The target was 4a-hydroxytetrahydrobiopterin dehydratase from Thermoproteaceae.

Target sequence: MEFKTYMDGINFINELARIAEAEEHHPDIIIVWKHITLRLTTHDEGGITELDIRMANLINELIDKWRDRIEEA

Starting minibinder sequence: MEVRLLRAKSFEEAARRVNAFLRREAGGELKVSEEDAKDARVTVGNFIVLVELKEDAKGRPLANFTLIDRKSGELLFPLFRLN

The two are predicted to dock like this:
């Protein structure tokens, strides 16, 4: 996902990090300039778990909040 | 398909664009009607697809297609504003 500015991406990451701390479930976060990739980290449980699905849903809500700062196709 | 905000005229158009990606990357497609798509979880190849229909603060329809690649854990978030 590509943010309109680098700082928009950084600010999004900070808010995501607060959610990850509260849920005690931390996705991998990869940023290259304005491009952010998120990966779930549930390898010890043999795939995607309900905790991963819950985190994906919380990330969806965050992305919706930031939608005006994300580049459209 | 990138993780980004997209626009589509209808759920059918949004689903068609997601299916173009799924046919290419997973060899399959999502078969969910708009009526069934309120809160659906469907597996297509290596992807888990979470489909959610909701409204923005002004009551305008949104279609979320969250794709989770089971092999890598990578998340793709094609969100469509339907209008």
């Amino acid at each position: 996902m590509e943010f309109k500015t680098y700082m928009d991406g950084i600010n999004f990451i900070n808010e995501l990090a607060r959610i990850a701390e509260a849920e005690e479930h931390h996705p991998d976060i990869i940023i290259v300039w304005k491009h952010i990739t998120l990966r779930l980290t549930t390898h010890d449980e043999g795939g995607i778990t309900e905790l991963d699905i819950r985190m994906a849903n919380l990330i969806n809500e965050l992305i919706d909040k930031w939608r005006d700062r994300i580049e459209e196709a | 398909m990138e993780v980004r905000l997209l626009r589509a005229k209808s759920f059918e158009e949004a689903a068609r664009r997601v299916n173009a990606f799924l046919r290419r990357e997973a060899g399959g497609e999502l078969k969910v009607s708009e009526e069934d798509a309120k809160d659906a979880r469907v597996t297509v190849g290596n992807f888990i697809v979470l489909v959610e229909l909701k409204e923005d603060a002004k009551g305008r329809p949104l279609a979320n297609f969250t794709l989770i690649d089971r092999k890598s854990g990578e998340l793709l978030f094609p969100l469509f504003r339907l209008n």

Every structure and binding outcome described here came from computation rather than experiment.

## Trial 1: Swapping leucine and isoleucine

F47Y+I68L+L75I changed three strand residues. Binder I68 lay against target L40 and I48, L75 touched target L40 and made a backbone hydrogen bond to L38, and F47 had no steady contact.

In this variant, the predicted bond with the target was weaker than in the starting design, which was kept. No reliable pose emerged. Leucine and isoleucine branch differently, so the swaps may have spoiled the fit around target L40.

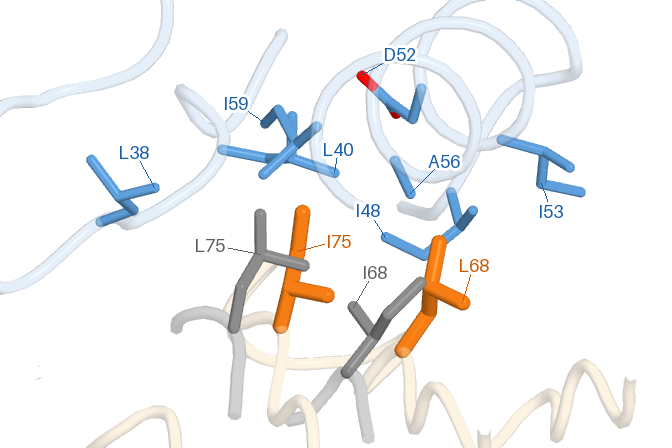
I68L+L75I near target L38, L40 and I48, with old side chains gray, new ones orange and target residues blue. In every panel, a dashed line is a polar contact in that particular model; the text counts only contacts that most of the models share.

## Trial 2: Charged side chains

In R41Y+R70K+E74I, binder R41 had formed a salt bridge with target E50 and touched I53. Binder E74 had paired with target R39 and touched T37, while R70 grazed target I48.

In the model, these mutations rendered the binder less sticky toward the target. Its placement was uncertain, but removing the charges of R41 and E74 was a plausible cause.

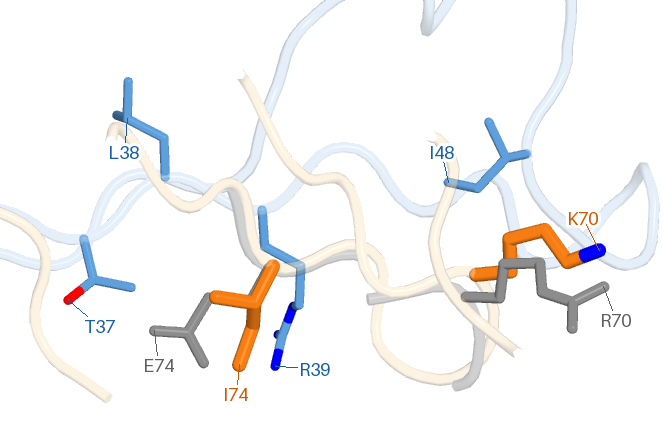
E74I+R70K beside target T37, R39 and I48.

## Trial 3: A ring in place of glycine

R7K+I68V+G73Y altered binder R7, salt-bridged to target E72; I68, against target L40 and I48; and G73, whose backbone hydrogen-bonded to that of target L40.

Binding was expected to decrease sharply relative to the best design so far. The variant could not be placed confidently. Glycine fits spaces and backbone angles that tyrosine cannot, so the strand pairing may have suffered.

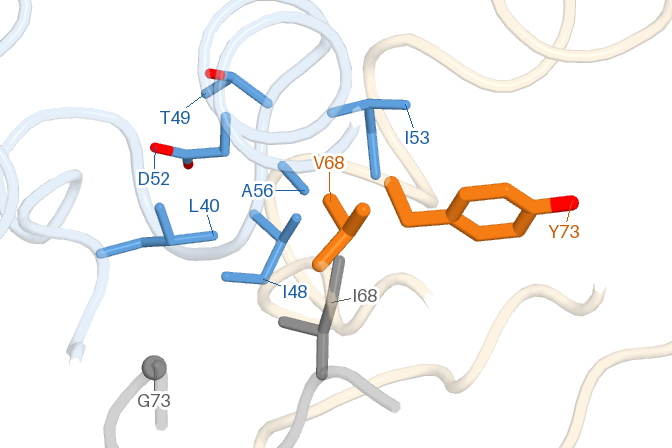
I68V+G73Y, laid onto the earlier pose, near target L40, I48 and I53.

## Trial 4: Resizing nonpolar residues

Before L5F+L62F+I68V, binder L5 rested on target E72, L62 brushed target D64, and I68 met target L40 and I48.

The variant's modelled bond with the target was weaker than in the best design so far. No dependable pose was found. Valine may have reached the nonpolar patch less well, although its effect could not be separated from that of the phenylalanines.

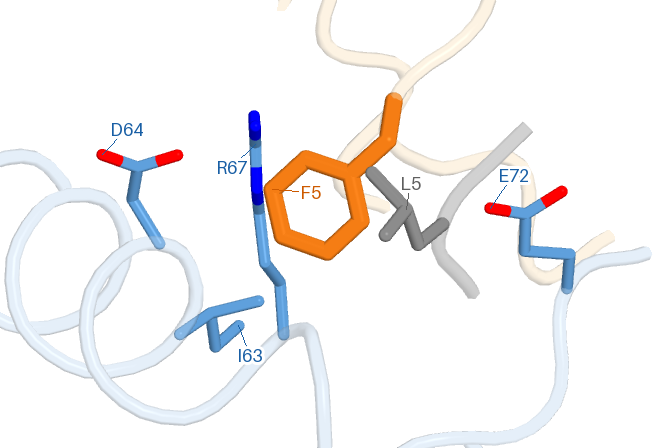
L5F near target I63, R67 and E72.

## Trial 5: Along the fifth strand

E74N+F77L+L79F replaced binder E74, the partner of target R39; F77, which lay on target I59, N60 and I63; and L79, which scarcely reached target D64.

These mutations left the binder less sticky in the prediction, with no clear pose. Leucine perhaps covered the target helix less fully than the aromatic ring, and asparagine could not supply glutamate's charge.

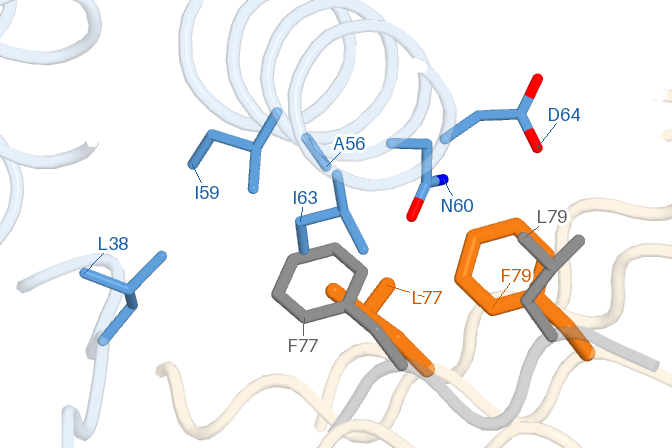
F77L+L79F beside target I59, N60, I63 and D64.

## Trial 6: A loop and its flanks

I68L+S72T+L75I revisited the binder's I68 and L75, both against target L40, and added S72, a loop residue lightly touching target R39 and L40.

Once this variant was considered, binding was expected to fall. Its contacts were unresolved. Trial 1 shared I68L+L75I, which cast suspicion on that pair without singling out either mutation.

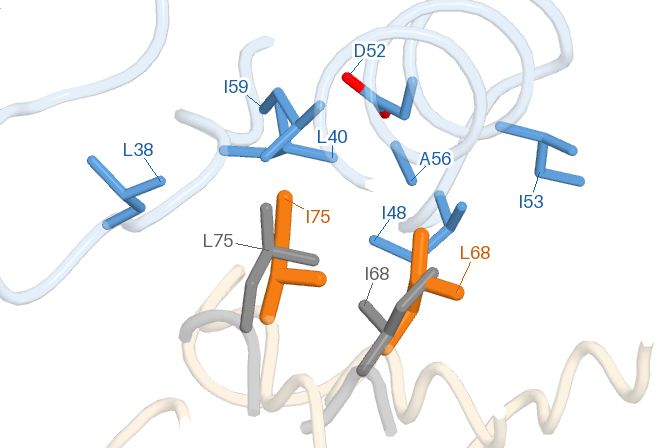
I68L+L75I among target L40, I48 and A56.

## Trial 7: The first strand

V3F+R4F+L5Q changed residues facing the ends of the target chain: binder V3 touched target M1, R4 touched target A73, and L5 touched target E72.

The predicted bond was about as strong as in the best design so far, and the starting design stayed. Binder F3 had no steady contact, but F4 reached target M1 and made a backbone hydrogen bond with A73. Binder Q5 still touched target E72 and hydrogen-bonded to the backbone of R67 and I70, while binder R81 gained a salt bridge to E72. This region seemed able to rearrange without net benefit.

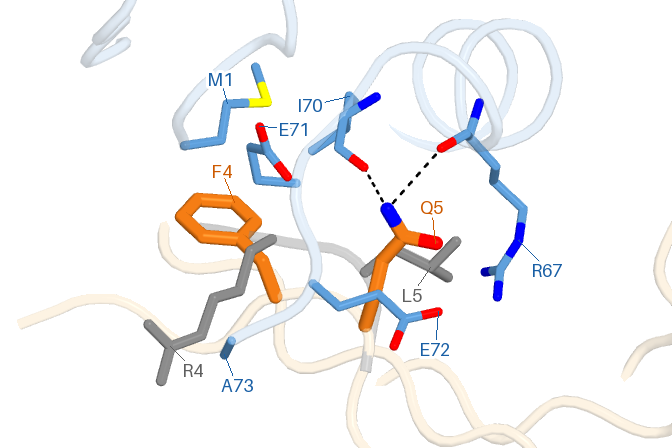
L5Q+R4F with target M1, R67, I70, E72 and A73.

## Trial 8: Three different strands

V42F+I68L+L75I enlarged binder V42, which had no lasting target contact, and again exchanged the two side chains resting on target L40.

The computed effect was a less sticky binder, without a trustworthy pose. I68L+L75I had now lost ground with three different companions, strengthening the inference that shape mattered here as well as hydrophobicity.

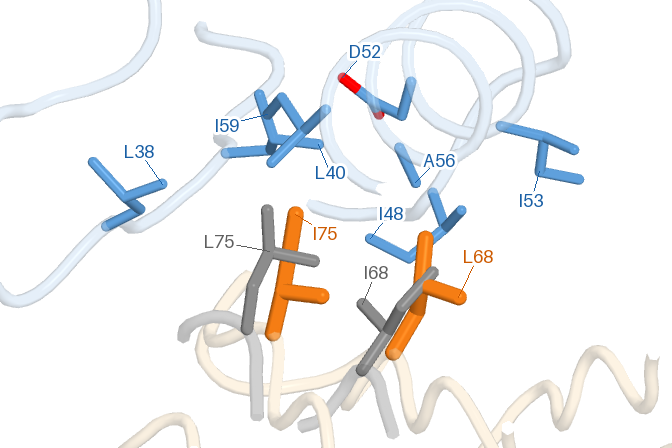
I68L+L75I facing target L38, L40 and I48.

## Trial 9: Two arginines and a serine

In R4F+R7H+S72A, binder R4 had touched target A73, R7 had paired with target E72, and S72 had skimmed target R39 and L40.

Binding was expected to drop far below that of the best design so far, and no pose was convincing. R4F had been tolerated in trial 7, which pointed tentatively to R7H, S72A or the combination.

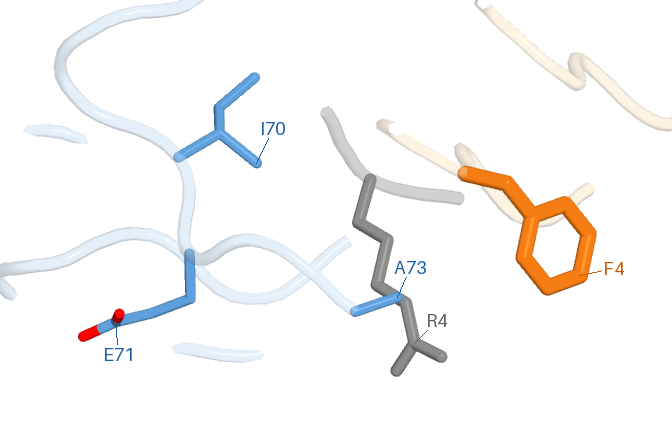
R4F near target I70, E71 and A73.

## Trial 10: Moving a positive charge

R4L+L62K+I68V changed binder R4, next to target A73; L62, in marginal contact with target D64; and I68, on target L40 and I48.

The predicted bond was much weaker than in the best design so far. The arrangement of the complex was uncertain. Every variant containing I68V had fared poorly, consistent with a need for isoleucine's extra carbon, though that mutation never came alone.

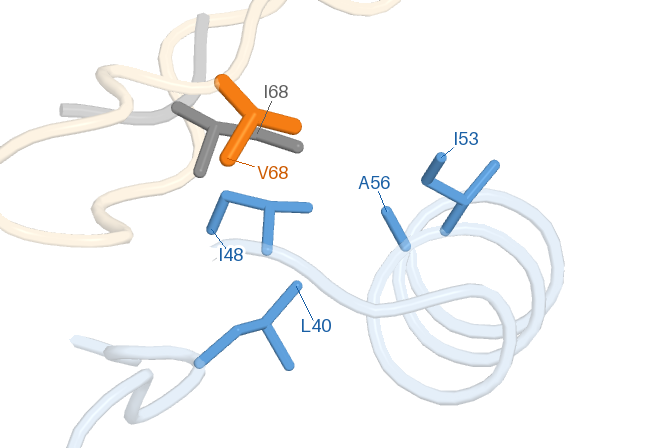
I68V beside target L40, I48, I53 and A56.

## Trial 11: Adding a hydroxyl

D56L+R70V+F77Y altered binder D56 and R70, which only grazed target R67 and I48 respectively, and F77, seated on target I59, N60 and I63.

In the model, the binder became less sticky and had no settled position. Tyrosine's hydroxyl may have been costly to bury against a largely nonpolar surface, but the two lost charges could also have contributed.

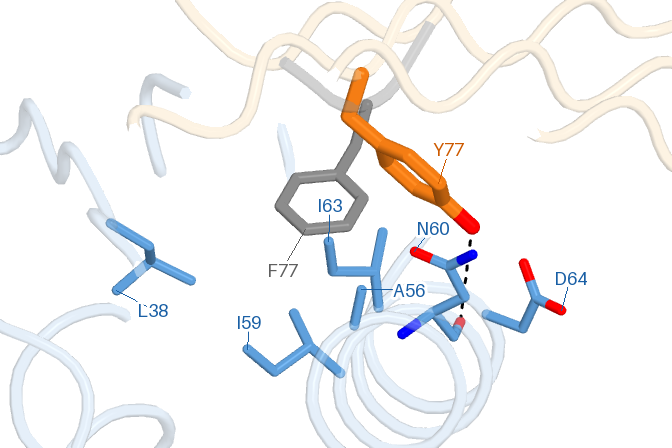
F77Y near target I59, N60 and I63.

## Trial 12: Two tyrosines and an aspartate

Before R4Y+E74D+L75Y, binder R4 touched target A73, E74 met target T37 and R39, and L75 lay along target L38 and L40.

With these mutations, binding was expected to decrease greatly. New contacts could not be assigned. A shorter acid beside a bulkier ring might have disturbed the binder's fit along the target strand.

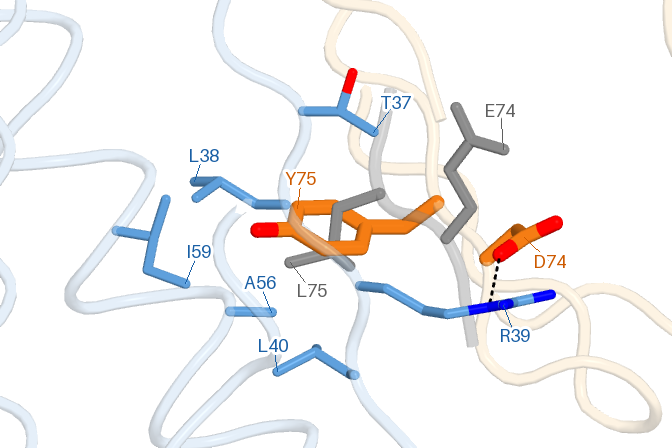
L75Y+E74D alongside target T37, L38, R39 and L40.

## Trial 13: Proline in a strand

R4K+R41A+E74P replaced binder R4, beside target A73, along with R41 and E74, salt-bridged to target E50 and R39 respectively.

The modelled bond was far weaker than in the best design so far, with no reliable pose. Neither alanine nor proline could keep those bridges. Proline also restricts the backbone and may have distorted the neighboring hydrogen bonds to target L38 and L40.

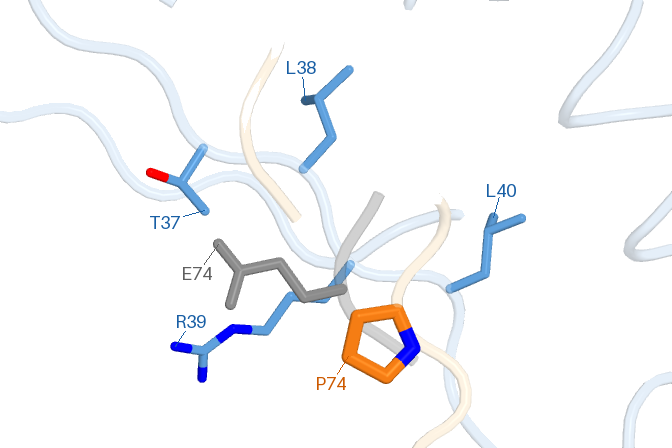
E74P beside target T37, L38, R39 and L40.

## Trial 14: The first and fourth strands

In L5F+R7I+T66H, binder L5 and R7 had both contacted target E72, the latter through a salt bridge, and T66 had hydrogen-bonded to target N60.

The mutations rendered the binder much less sticky in the prediction, so the starting design remained. Without a credible pose, the cause was unclear. Isoleucine at position 7 or the bulkier histidine at 66 may have fitted poorly.

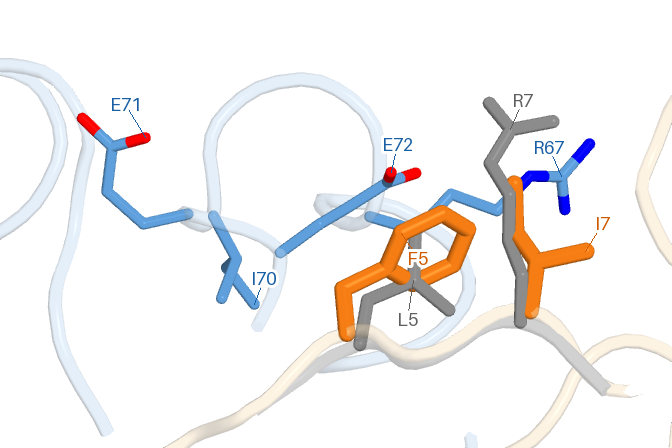
L5F+R7I, laid onto the earlier pose, near target R67, I70 and E72.

## Trial 15: A ring and two charges

L5F+E52R+N64D changed binder L5, against target E72; E52, without a steady contact; and N64, just brushing target N60.

Binding was expected to increase, and this variant became the best design so far. Binder F5 spread across target I63, R67, I70 and E72. Binder R52 hydrogen-bonded to target N57, and binder D64 to target N60, despite lying near the target's own negative D64. Meanwhile, the binder lost R7's salt bridge, T66's hydrogen bond and I68's contact with target L40.

The broader packing and new hydrogen bonds apparently outweighed these losses. L5F could not take sole credit, having also appeared in the setbacks of trials 4 and 14.

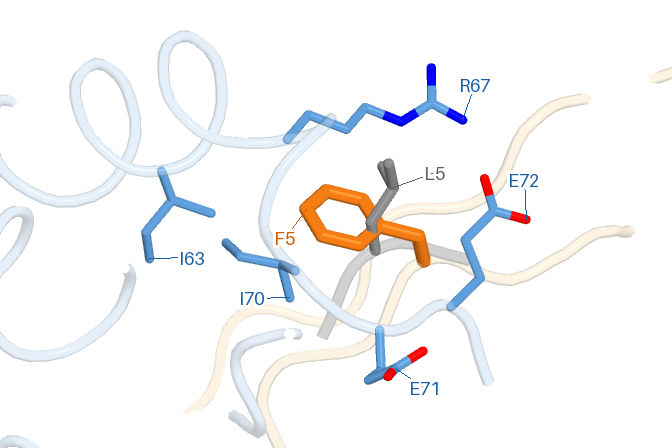
L5F with target I63, R67, I70 and E72.

## Trial 16: A glutamate and two methionines

A20E+L76M+P78M was added on top of L5F+E52R+N64D. Binder A20 sat in the first helix, L76 and P78 in the fifth strand, and none steadily touched the target.

The predicted bond was far stronger than in the best design so far, and all three mutations were carried forward. The new side chains also lacked steady target contacts, but binder M1 now reached target M1 and T37, and binder I68 regained target L40. Direct contacts of the mutated residues did not explain the gain. Replacing proline may have helped the strand bearing F77 to settle, but no variant isolated that change.

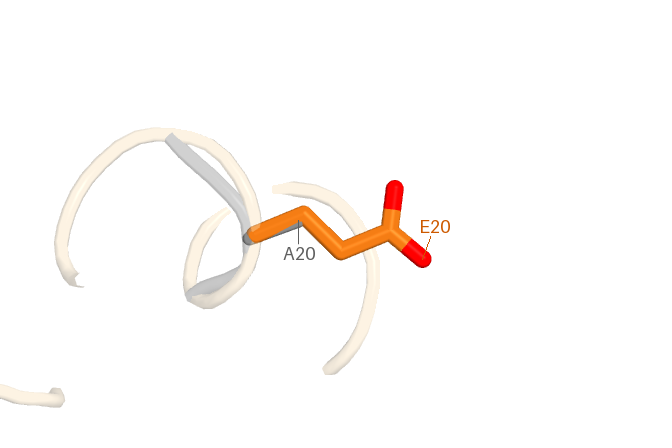
A20E, with the old binder laid onto the new pose and no target residue close enough to draw.

## Trial 17: Three leucines

F5L+D64L+I68L altered binder F5, lying across target I63, R67, I70 and E72; binder D64, hydrogen-bonded to target N60; and I68, now on target L40, I48 and A56.

In the model, these mutations made the binder far less sticky, and they were dropped. No firm pose emerged. Removing the repulsion from target D64 presumably failed to offset some combination of a lost ring, a lost hydrogen bond and altered branching.

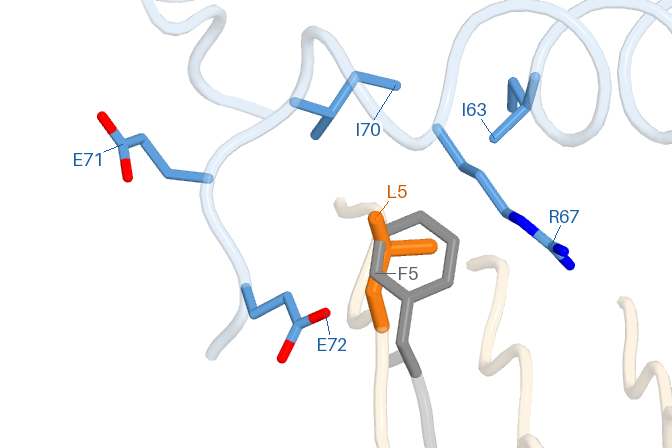
F5L near target I63, R67, I70 and E72.

## Trial 18: Size and polarity

I48V+I68T+L75F changed binder I48, against the target's own I48; I68, on target L40, I48 and A56; and L75, on target L40.

Binding was expected to decrease steeply relative to the best design so far, which was retained. The variant's placement was unreliable. Shrinking two side chains, making one of them polar and enlarging a third probably disrupted a closely fitted nonpolar cluster.

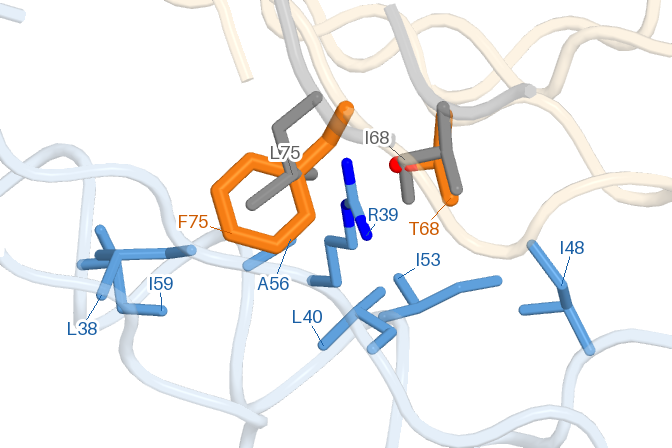
L75F+I68T among target L40, I48 and A56.

## The resulting design and the target's preferences

The overall best came from trial 16. It carried L5F+A20E+E52R+N64D+L76M+P78M, had a confidently modelled interface, and was predicted to bind far better than the start.

Final sequence: MEVRFLRAKSFEEAARRVNEFLRREAGGELKVSEEDAKDARVTVGNFIVLVRLKEDAKGRPLADFTLIDRKSGELMFMLFRLN

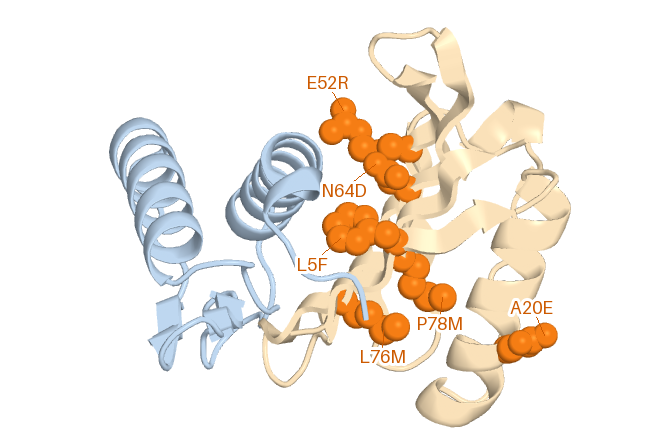
The whole final complex, with the target pale blue, the binder pale orange and side chains differing from the start as orange spheres.

The predictions favored closely fitted aliphatic side chains on the target's L40, I48, I53 and A56 patch, supplied by binder I48, L50, I68 and L75. Beside them, binder G73 paired its backbone with target L40. Phenylalanine suited binder position 77, on target I59, N60 and I63, and, in the final combination, position 5, on target I63, R67, I70 and E72.

Around this packing, the favored design offered complementary polar groups. Binder R41 and K54 formed salt bridges with target E50 and D64 respectively, binder D64 hydrogen-bonded to target N60, and binder R52 and E74 rested against target N57 and R39. A20E+L76M+P78M showed that positions without direct contact could matter as well.

The predictions disfavored combinations that changed the size or branching of binder I68 and L75, replaced F77, removed the charge of R41, or put tyrosine at 73 or proline at 74. Because mutations always came in groups, each of these cautions remained an inference.